Editing a nanobody against an ABM domain-containing protein

The target is an ABM domain-containing protein: MYVIVWEYEVRAGAAAAFERLYGADGGWAALFRRHPGYLGTELLGDAQAPGRYLTIDRWRSPAEYQACLAAARADYATLDAEGDALTLHERCLGRFRAPD

The starting binder is this nanobody, numbered sequentially along its chain: QLQLQESGPGLVKPSETLSLTCTVSGGSVGSRMPYSGWIRQPPGKGLEWIGHIDQFGDTKYNPSLENRVTISVDTSKNQFSLKLSSVTAADTAVYYCARSYSEEALLLGGGFDYRGQGTLVTVSS

The predicted pose of the binder on its target:
Amino acid sequence: MYVIVWEYEVRAGAAAAFERLYGADGGWAALFRRHPGYLGTELLGDAQAPGRYLTIDRWRSPAEYQACLAAARADYATLDAEGDALTLHERCLGRFRAPD
Amino acid sequence: QLQLQESGPGLVKPSETLSLTCTVSGGSVGSRMPYSGWIRQPPGKGLEWIGHIDQFGDTKYNPSLENRVTISVDTSKNQFSLKLSSVTAADTAVYYCARSYSEEALLLGGGFDYRGQGTLVTVSS
């Protein structure tokens, strides 16, 4: 299992729209679910820092994630642009594997 | 909207290091847009890909330049940078930073989703 963790700082007043787009049933999850190997996304809000969030995206393999990016480039870019309007800062915290 | 702006010295002496910074505004350099890169256009010539870095920090460099090139990201400043060592007059060019969802666009030296205005760097004594 391949896991990507993202960190976000969300603009004041944008939390509801952000949670709709980045949540487990949101636009990102709907896009990724159309592609092989997507296992799901968790959205976590920081309990002590309002506006700070993590997403945990789970894939079967790195290759399937990369294939999704290549196949869905236009839709991916559209969602990324929508998300950019809602956030002050974004970064990848890392790529992880689940040890067996 | 996402905007890119190059900054750095316009004049560099032979044998020294060319150092440029691209400042990203209207978006995050660490966003889900995967590729940040540098291209250049020498006087009277076409665009040449220098190299790029992805959202995970993995780099690829033009083989003709790779021993002299370093590309890095500073997410705290929302910037990415180019260092090109041991410059000669052949390195005189307009330098552009670019960001793209497509690696192929960067490798071909065009078709970027976003590109800066360009900055002329002259290598001269």

Every structure here, and every verdict on whether binding rises, falls or holds, is computed rather than measured.

How does predicted affinity respond to changing the binder's glutamine 55 to glutamate? It falls. Gln55, in the CDR2 loop, rests against the target's Trp6. Glutamate is similar in size but negatively charged, and it leaves that ring for the target's Arg95. Other contacts shift too, with the binder's Met33 losing its backbone hydrogen bond to target Asp80. The starting design remains the current lead.

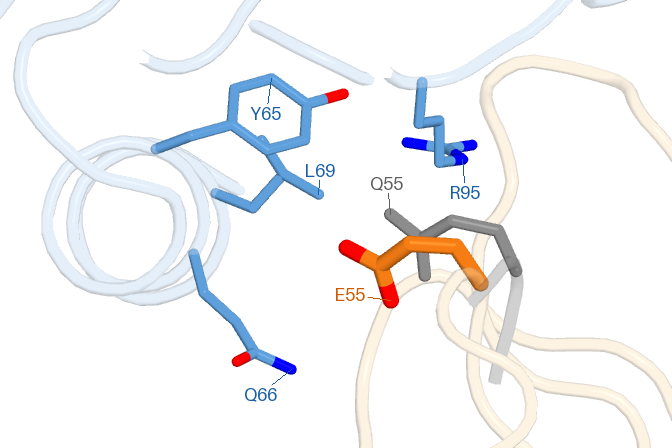
Glutamine 55 to glutamate, with the old binder laid onto the new pose, the old side chain gray, the new one orange, and target Tyr65, Gln66, Leu69 and Arg95 blue. Here and below, any dashes link polar atoms that lie close in one sampled model; the text follows the consensus of the predictions, so the two can differ.

Does changing serine 31 to threonine weaken the interaction? Yes, predicted binding drops sharply. Ser31, in CDR1, only grazes the target's Trp6, Asp80, Asp84 and Glu90. Threonine adds just a methyl group, yet the variant cannot be placed reliably on the target. Those faint contacts do not explain so large a loss.

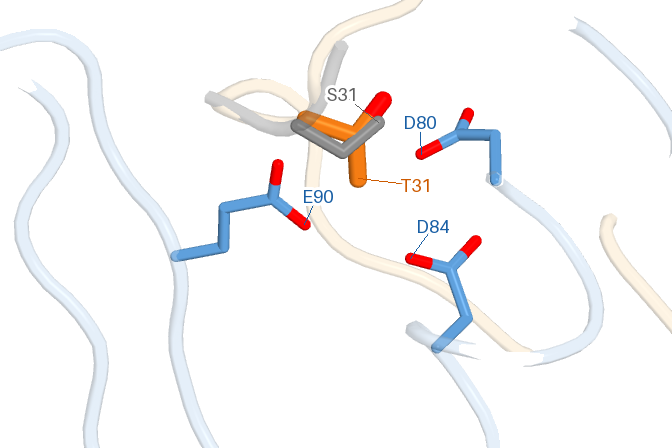
Serine 31 to threonine, with target Asp80, Asp84 and Glu90.

Is the binder improved by changing serine 28 to lysine? It appears so, as predicted affinity rises. Ser28, in CDR1, touches the target's Glu90 and hydrogen bonds to its backbone. The longer lysine lies along target Thr87 through Glu90, forms a salt bridge with Asp84, and hydrogen bonds to Asp84 and Thr87. Its reach and positive charge seem to suit this acidic patch, despite the target's Arg11 nearby. This variant becomes the current lead.

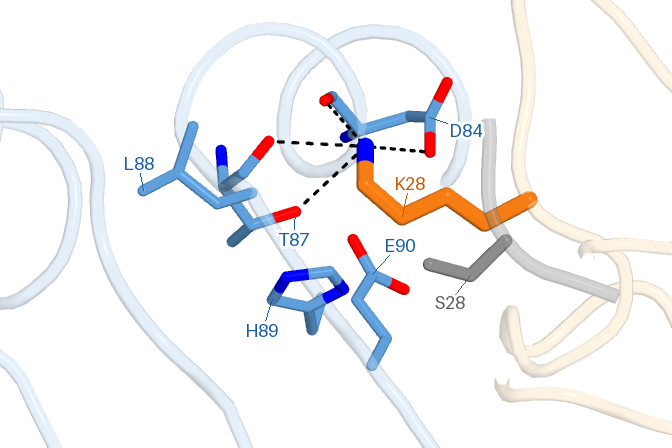
Serine 28 to lysine, beside target Asp84, Thr87, Leu88, His89 and Glu90.

Compared with the current lead, does changing phenylalanine 56 to glutamate and serine 102 to aspartate improve binding? No, predicted binding declines steeply. Phe56, in CDR2, nestles among the target's Ile4, Tyr65, Cys92 and Arg95, and glutamate keeps only Arg95, with a salt bridge. In CDR3, Asp102 turns serine's contact with target Arg73 into a salt bridge too. The charge pairs may not repay the lost nonpolar packing, though the edits are not separated here.

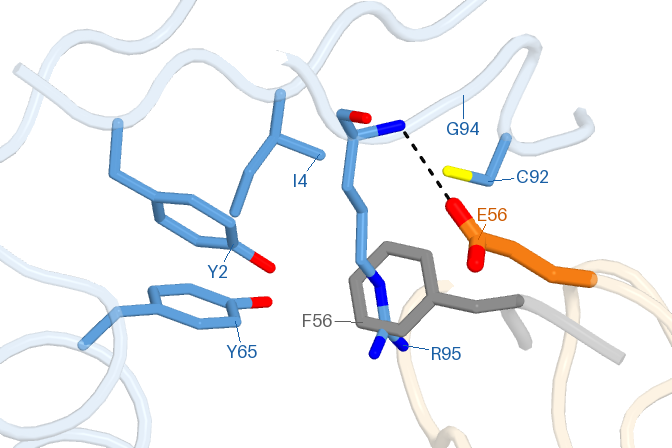
Phenylalanine 56 to glutamate, among target Ile4, Tyr65, Cys92 and Arg95.

Is arginine 32 to phenylalanine a gain, a loss or a wash? A large predicted loss. Arg32, in CDR1, lies against the target's Trp6, Trp28 and Tyr76, hydrogen bonds to Tyr8 and Thr55, and pairs with Asp57. With phenylalanine, no convincing complex emerges. A ring might suit the aromatic neighbors, but it offers nothing to the polar partners, which probably explains the drop.

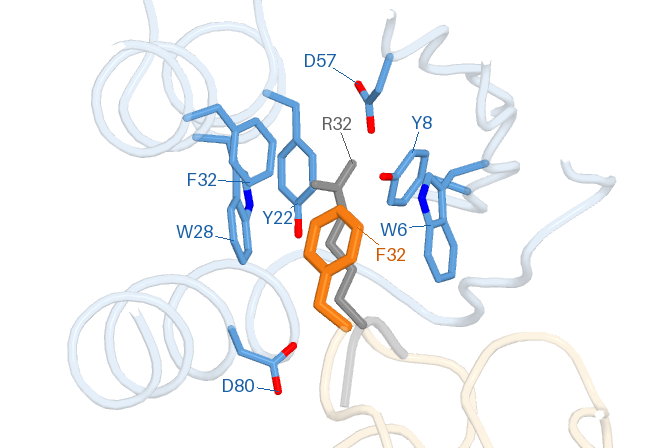
Arginine 32 to phenylalanine, with target Trp6, Tyr8, Trp28 and Asp57.

What happens to affinity on changing glycine 30 to serine and glutamine 55 to glutamate? It is predicted to fall a long way. Ser30 adds a hydrogen bond to the backbone of target Glu90, where glycine makes little contact. Glu55 touches the target's Trp6 and Cys92 but lacks the hydrogen bond to Tyr65 that glutamine makes in the current lead. Glu55 also hurts the starting design on its own, while Ser30's share is unknown.

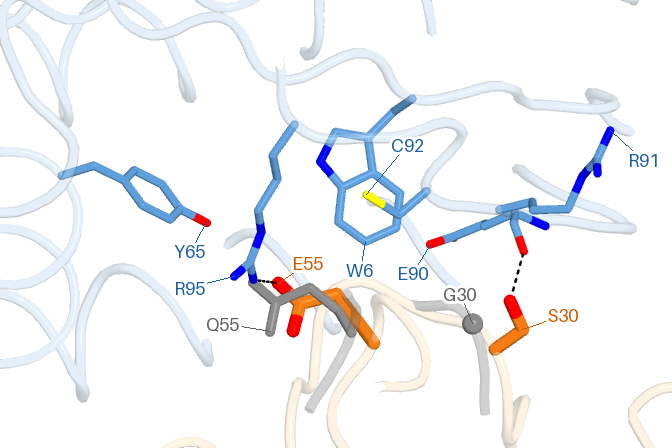
Glycine 30 to serine and glutamine 55 to glutamate, near target Trp6, Tyr65, Glu90 and Cys92.

Does changing glutamine 55 to tryptophan loosen the binder's hold? Yes, the modelled interaction is much weaker. Tryptophan keeps contact with target Trp6 and leans on Tyr65 and Cys92, but gives up the hydrogen bond to Tyr65. The binder's Phe56 also loses target Ile4 and Tyr65, suggesting that the bulky ring crowds out its neighbor.

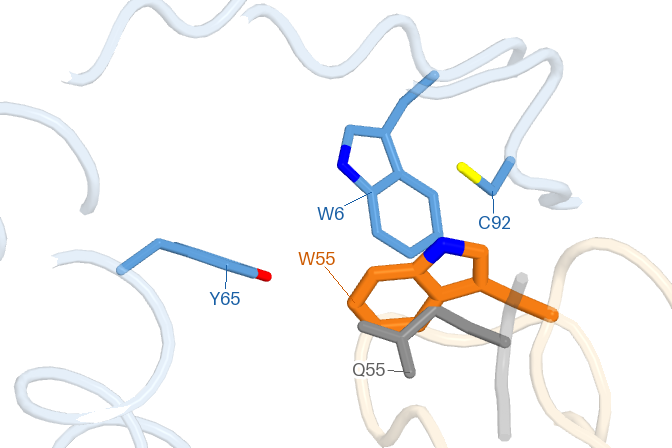
Glutamine 55 to tryptophan, beside target Trp6, Tyr65 and Cys92.

Does the binder benefit from changing tyrosine 35 to threonine? Apparently not, since predicted binding worsens. Tyr35, in CDR1, just brushes the target's Gln66, and the shorter threonine makes no lasting contact. The binder's Lys28 gains a salt bridge with target Glu90, but its Met33 loses the backbone bond to target Asp80. The tyrosine may help by supporting the loop's shape.

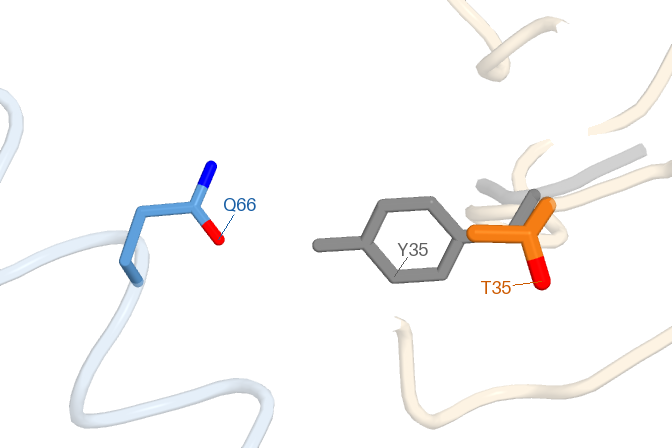
Tyrosine 35 to threonine, with target Gln66.

Set against the current lead, does a variant changing phenylalanine 56 to isoleucine bind better? No, it is predicted to bind far worse. Isoleucine touches the target's Cys92, Gly94 and Arg95 but misses Ile4 and Tyr65, and the binder's Arg32 and Met33 lose their backbone bonds to target Asp80. Being hydrophobic seems insufficient here without the ring's reach and flat face.

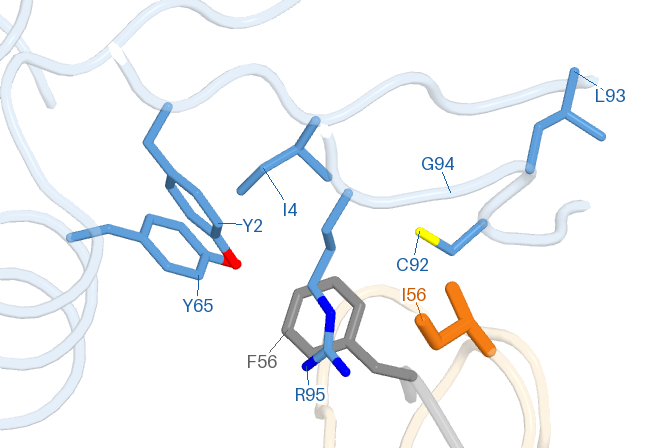
Phenylalanine 56 to isoleucine, among target Ile4, Tyr65, Cys92, Gly94 and Arg95.

Arginine 32 to tyrosine with glutamine 55 to isoleucine: gain, loss or wash? A heavy predicted loss, with no dependable binding arrangement. Tyrosine cannot reproduce arginine's salt bridge to target Asp57, and isoleucine cannot make glutamine's hydrogen bond to target Tyr65. The earlier result at position 32 makes that edit a suspect, but either could contribute.

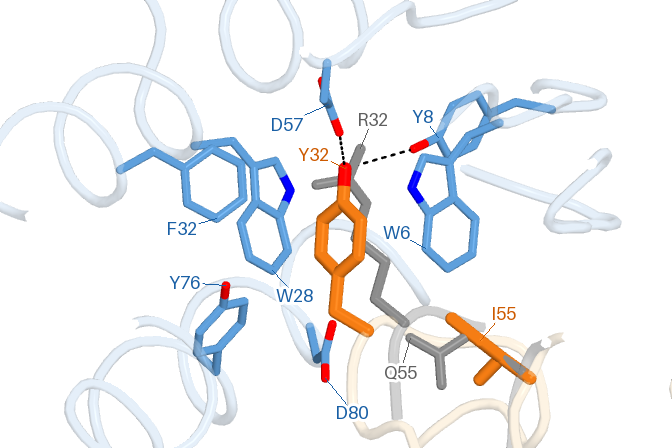
Arginine 32 to tyrosine and glutamine 55 to isoleucine, with target Trp6, Trp28, Asp57 and Tyr76.

Where does affinity go after changing lysine 28 to valine and glutamine 55 to methionine? The prediction is a steep fall. Valine touches the target's His89 and Glu90 but forfeits lysine's bonds to Asp84 and Thr87. Methionine sits against target Trp6 and Tyr65 without glutamine's hydrogen bond. Both edits trade polar bonds for simple packing, and their costs cannot be told apart.

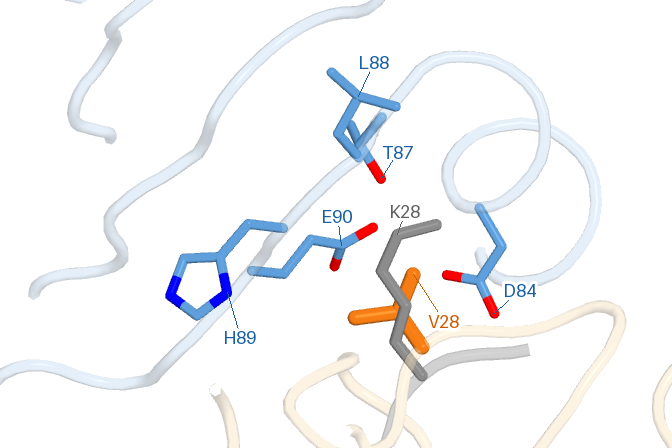
Lysine 28 to valine, beside target Asp84, Thr87, His89 and Glu90.

Is the interaction weakened by changing phenylalanine 56 to aspartate? Yes, computed binding is far weaker, and the binder's placement becomes uncertain. Aspartate might pair with the target's Arg95, but a short, charged side chain is probably a poor substitute for a ring against Ile4, Tyr65 and Cys92.

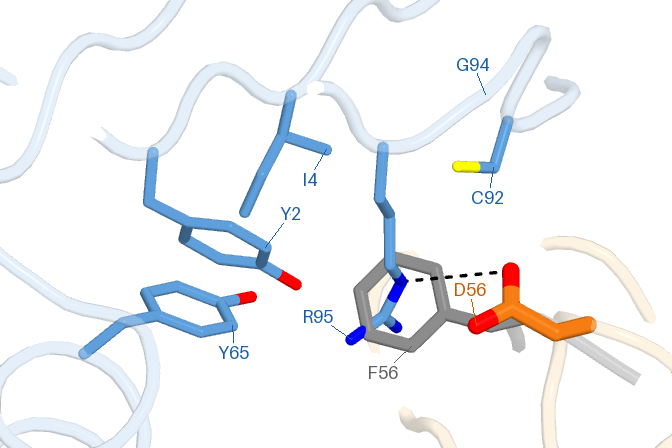
Phenylalanine 56 to aspartate, with target Ile4, Tyr65, Cys92 and Arg95.

Does changing serine 31 to lysine make a better binder? It appears not, as predicted binding worsens greatly. Ser31 lightly touches the target's Trp6, Asp80 and Glu90, so a positive charge would have acidic partners nearby. Yet the variant yields no trustworthy complex. Lysine may be too long for the space, though there are no new contacts to confirm that.

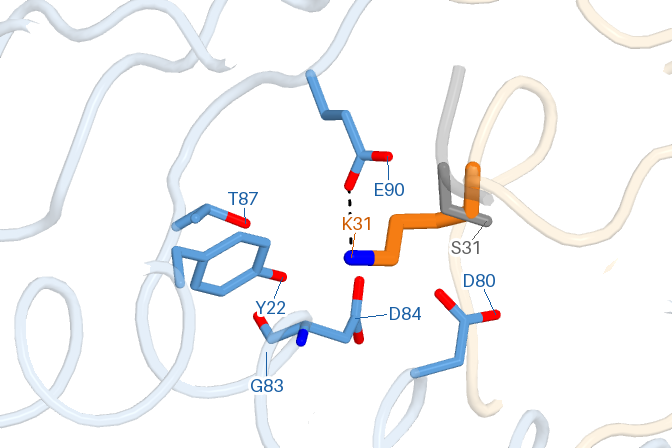
Serine 31 to lysine, near target Tyr22, Asp80, Asp84 and Glu90.

Relative to the current lead, does changing proline 34 to valine strengthen binding? No, predicted binding declines severely, and the binder finds no clear position. Pro34 makes only glancing contact with target Leu69, too little to explain the result. Proline restricts the backbone, so it may hold CDR1 in a shape that fits.

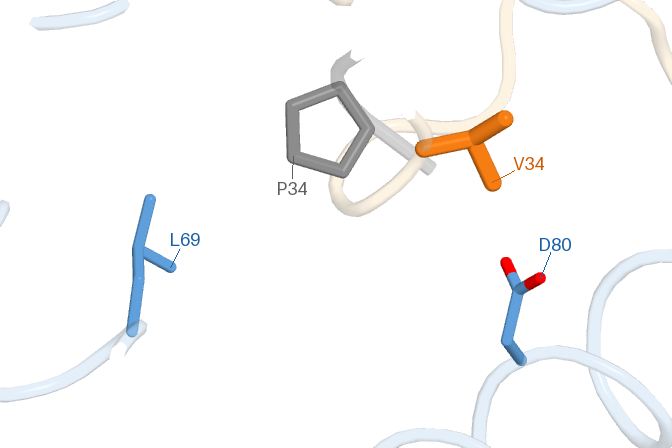
Proline 34 to valine, with target Leu69 and Asp80.

Do tyrosine 101 to asparagine and serine 102 to aspartate add up to a gain, a loss or a wash? A predicted gain. Tyr101, in CDR3, spreads over the target's Arg73, Tyr76, Ala77 and Asp80, hydrogen bonding to Asp80. The smaller asparagine keeps target Tyr76 and bonds to the backbone of Leu69 and Arg73. Asp102 only skims target Ala70 and Arg73, loosening serine's contact with the latter.

Elsewhere, the binder's Arg32 gains target Tyr22 and Phe32, and its Met33 gains target Ala77, although its Lys28 loses the salt bridge to target Asp84. Less bulk may let CDR1 settle closer, but neither edit is tested alone. Both join the current lead.

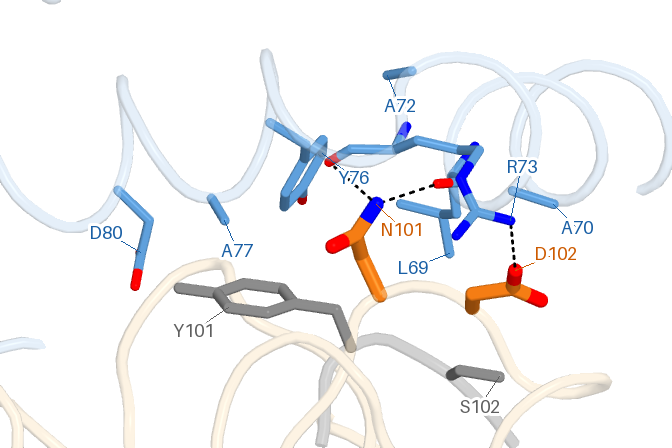
Tyrosine 101 to asparagine and serine 102 to aspartate, beside target Leu69, Arg73, Tyr76 and Asp80.

How does affinity shift when serine 31 to threonine is applied to this lead? It is predicted to rise. Ser31 now hydrogen bonds to the target's Asp80, and threonine keeps that bond while adding contact with Asp84 and Glu90. The binder's Lys28 also regains its salt bridge to target Asp84. The same edit badly hurts the starting design, so the intervening edits may have positioned the loop to accommodate the methyl group. Thr31 is carried forward.

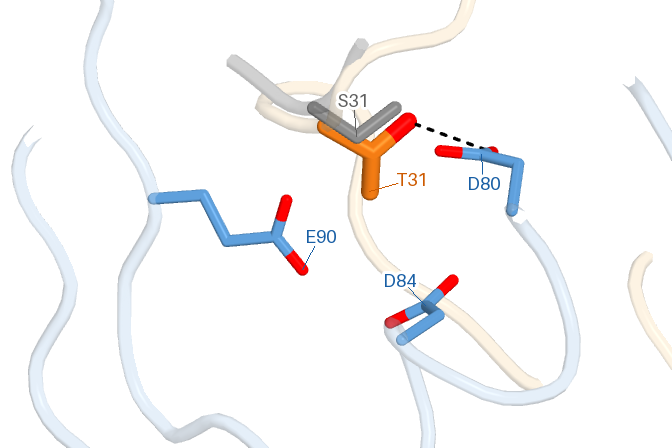
Serine 31 to threonine, alongside target Asp80, Asp84 and Glu90.

Do phenylalanine 56 to glutamate and asparagine 101 to glutamate weaken the interaction? Yes, predicted binding is much poorer, with no reliable complex to inspect. One edit removes the ring beside target Ile4 and Tyr65. The other replaces an amide with a carboxylate, which cannot donate hydrogen bonds to the target's backbone at Leu69 and Arg73. Either could be responsible.

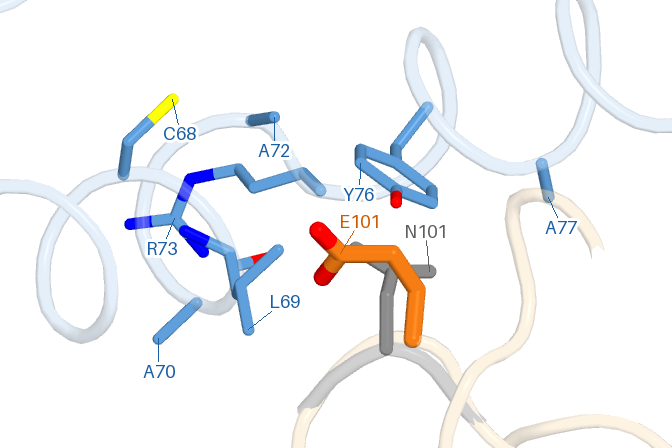
Asparagine 101 to glutamate, with the variant laid onto the earlier design's pose near target Leu69, Arg73 and Tyr76.

Is the binder improved by changing aspartate 113 to tyrosine? It appears not, since predicted binding stays about the same. Asp113, in CDR3, touches the target's Ala77, while tyrosine makes no consistent contact. That touch seems to matter little, and the current lead keeps its aspartate.

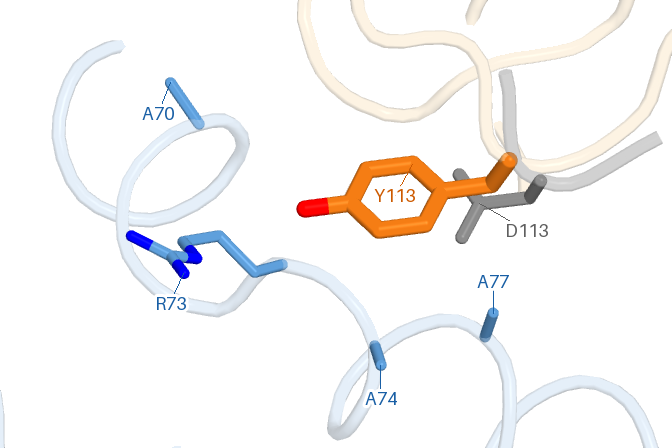
Aspartate 113 to tyrosine, with target Ala70, Arg73, Ala74 and Ala77.

The best design overall combines serine 28 to lysine, serine 31 to threonine, tyrosine 101 to asparagine and serine 102 to aspartate. It is predicted to bind far better than the starting design, through a confidently modelled interface.

Its sequence is: QLQLQESGPGLVKPSETLSLTCTVSGGKVGTRMPYSGWIRQPPGKGLEWIGHIDQFGDTKYNPSLENRVTISVDTSKNQFSLKLSSVTAADTAVYYCARSNDEEALLLGGGFDYRGQGTLVTVSS

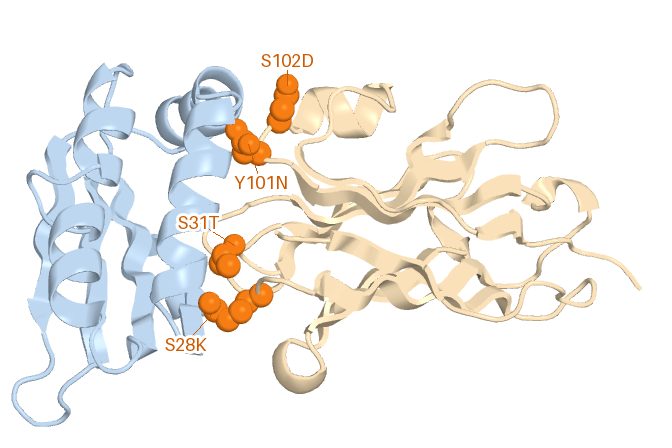
The whole final complex, with the target pale blue, the binder pale orange and the side chains that differ from the start as orange spheres.

The predictions favor a binder anchored by Arg32 and Phe56. Arginine offers a long side chain to the target's aromatic cluster around Trp6, Trp28 and Tyr76, and a charged tip to Tyr8, Thr55 and Asp57. Phenylalanine spans the target's Ile4, Tyr65, Cys92 and Arg95. Nearby, the binder's Asp58 pairs with target Arg95, and position 55 does best with neutral, polar glutamine against target Trp6 and Tyr65.

Around those anchors, the predictions favor a long, positive lysine at binder position 28, reaching target Asp84 and Thr87, and a compact asparagine at 101, accompanied by Asp102, bonding to the target's backbone. Position 31 suits a small hydroxyl side chain, with threonine helping only in the design that already carries those edits.

They argue against aromatic replacements for the binder's Arg32, acids or isoleucine at 56, acidic or hydrophobic side chains at 55, and lysine at 31. They also favor keeping the binder's Pro34 and Tyr35, whose replacements lower predicted affinity even in a design where they hardly meet the target.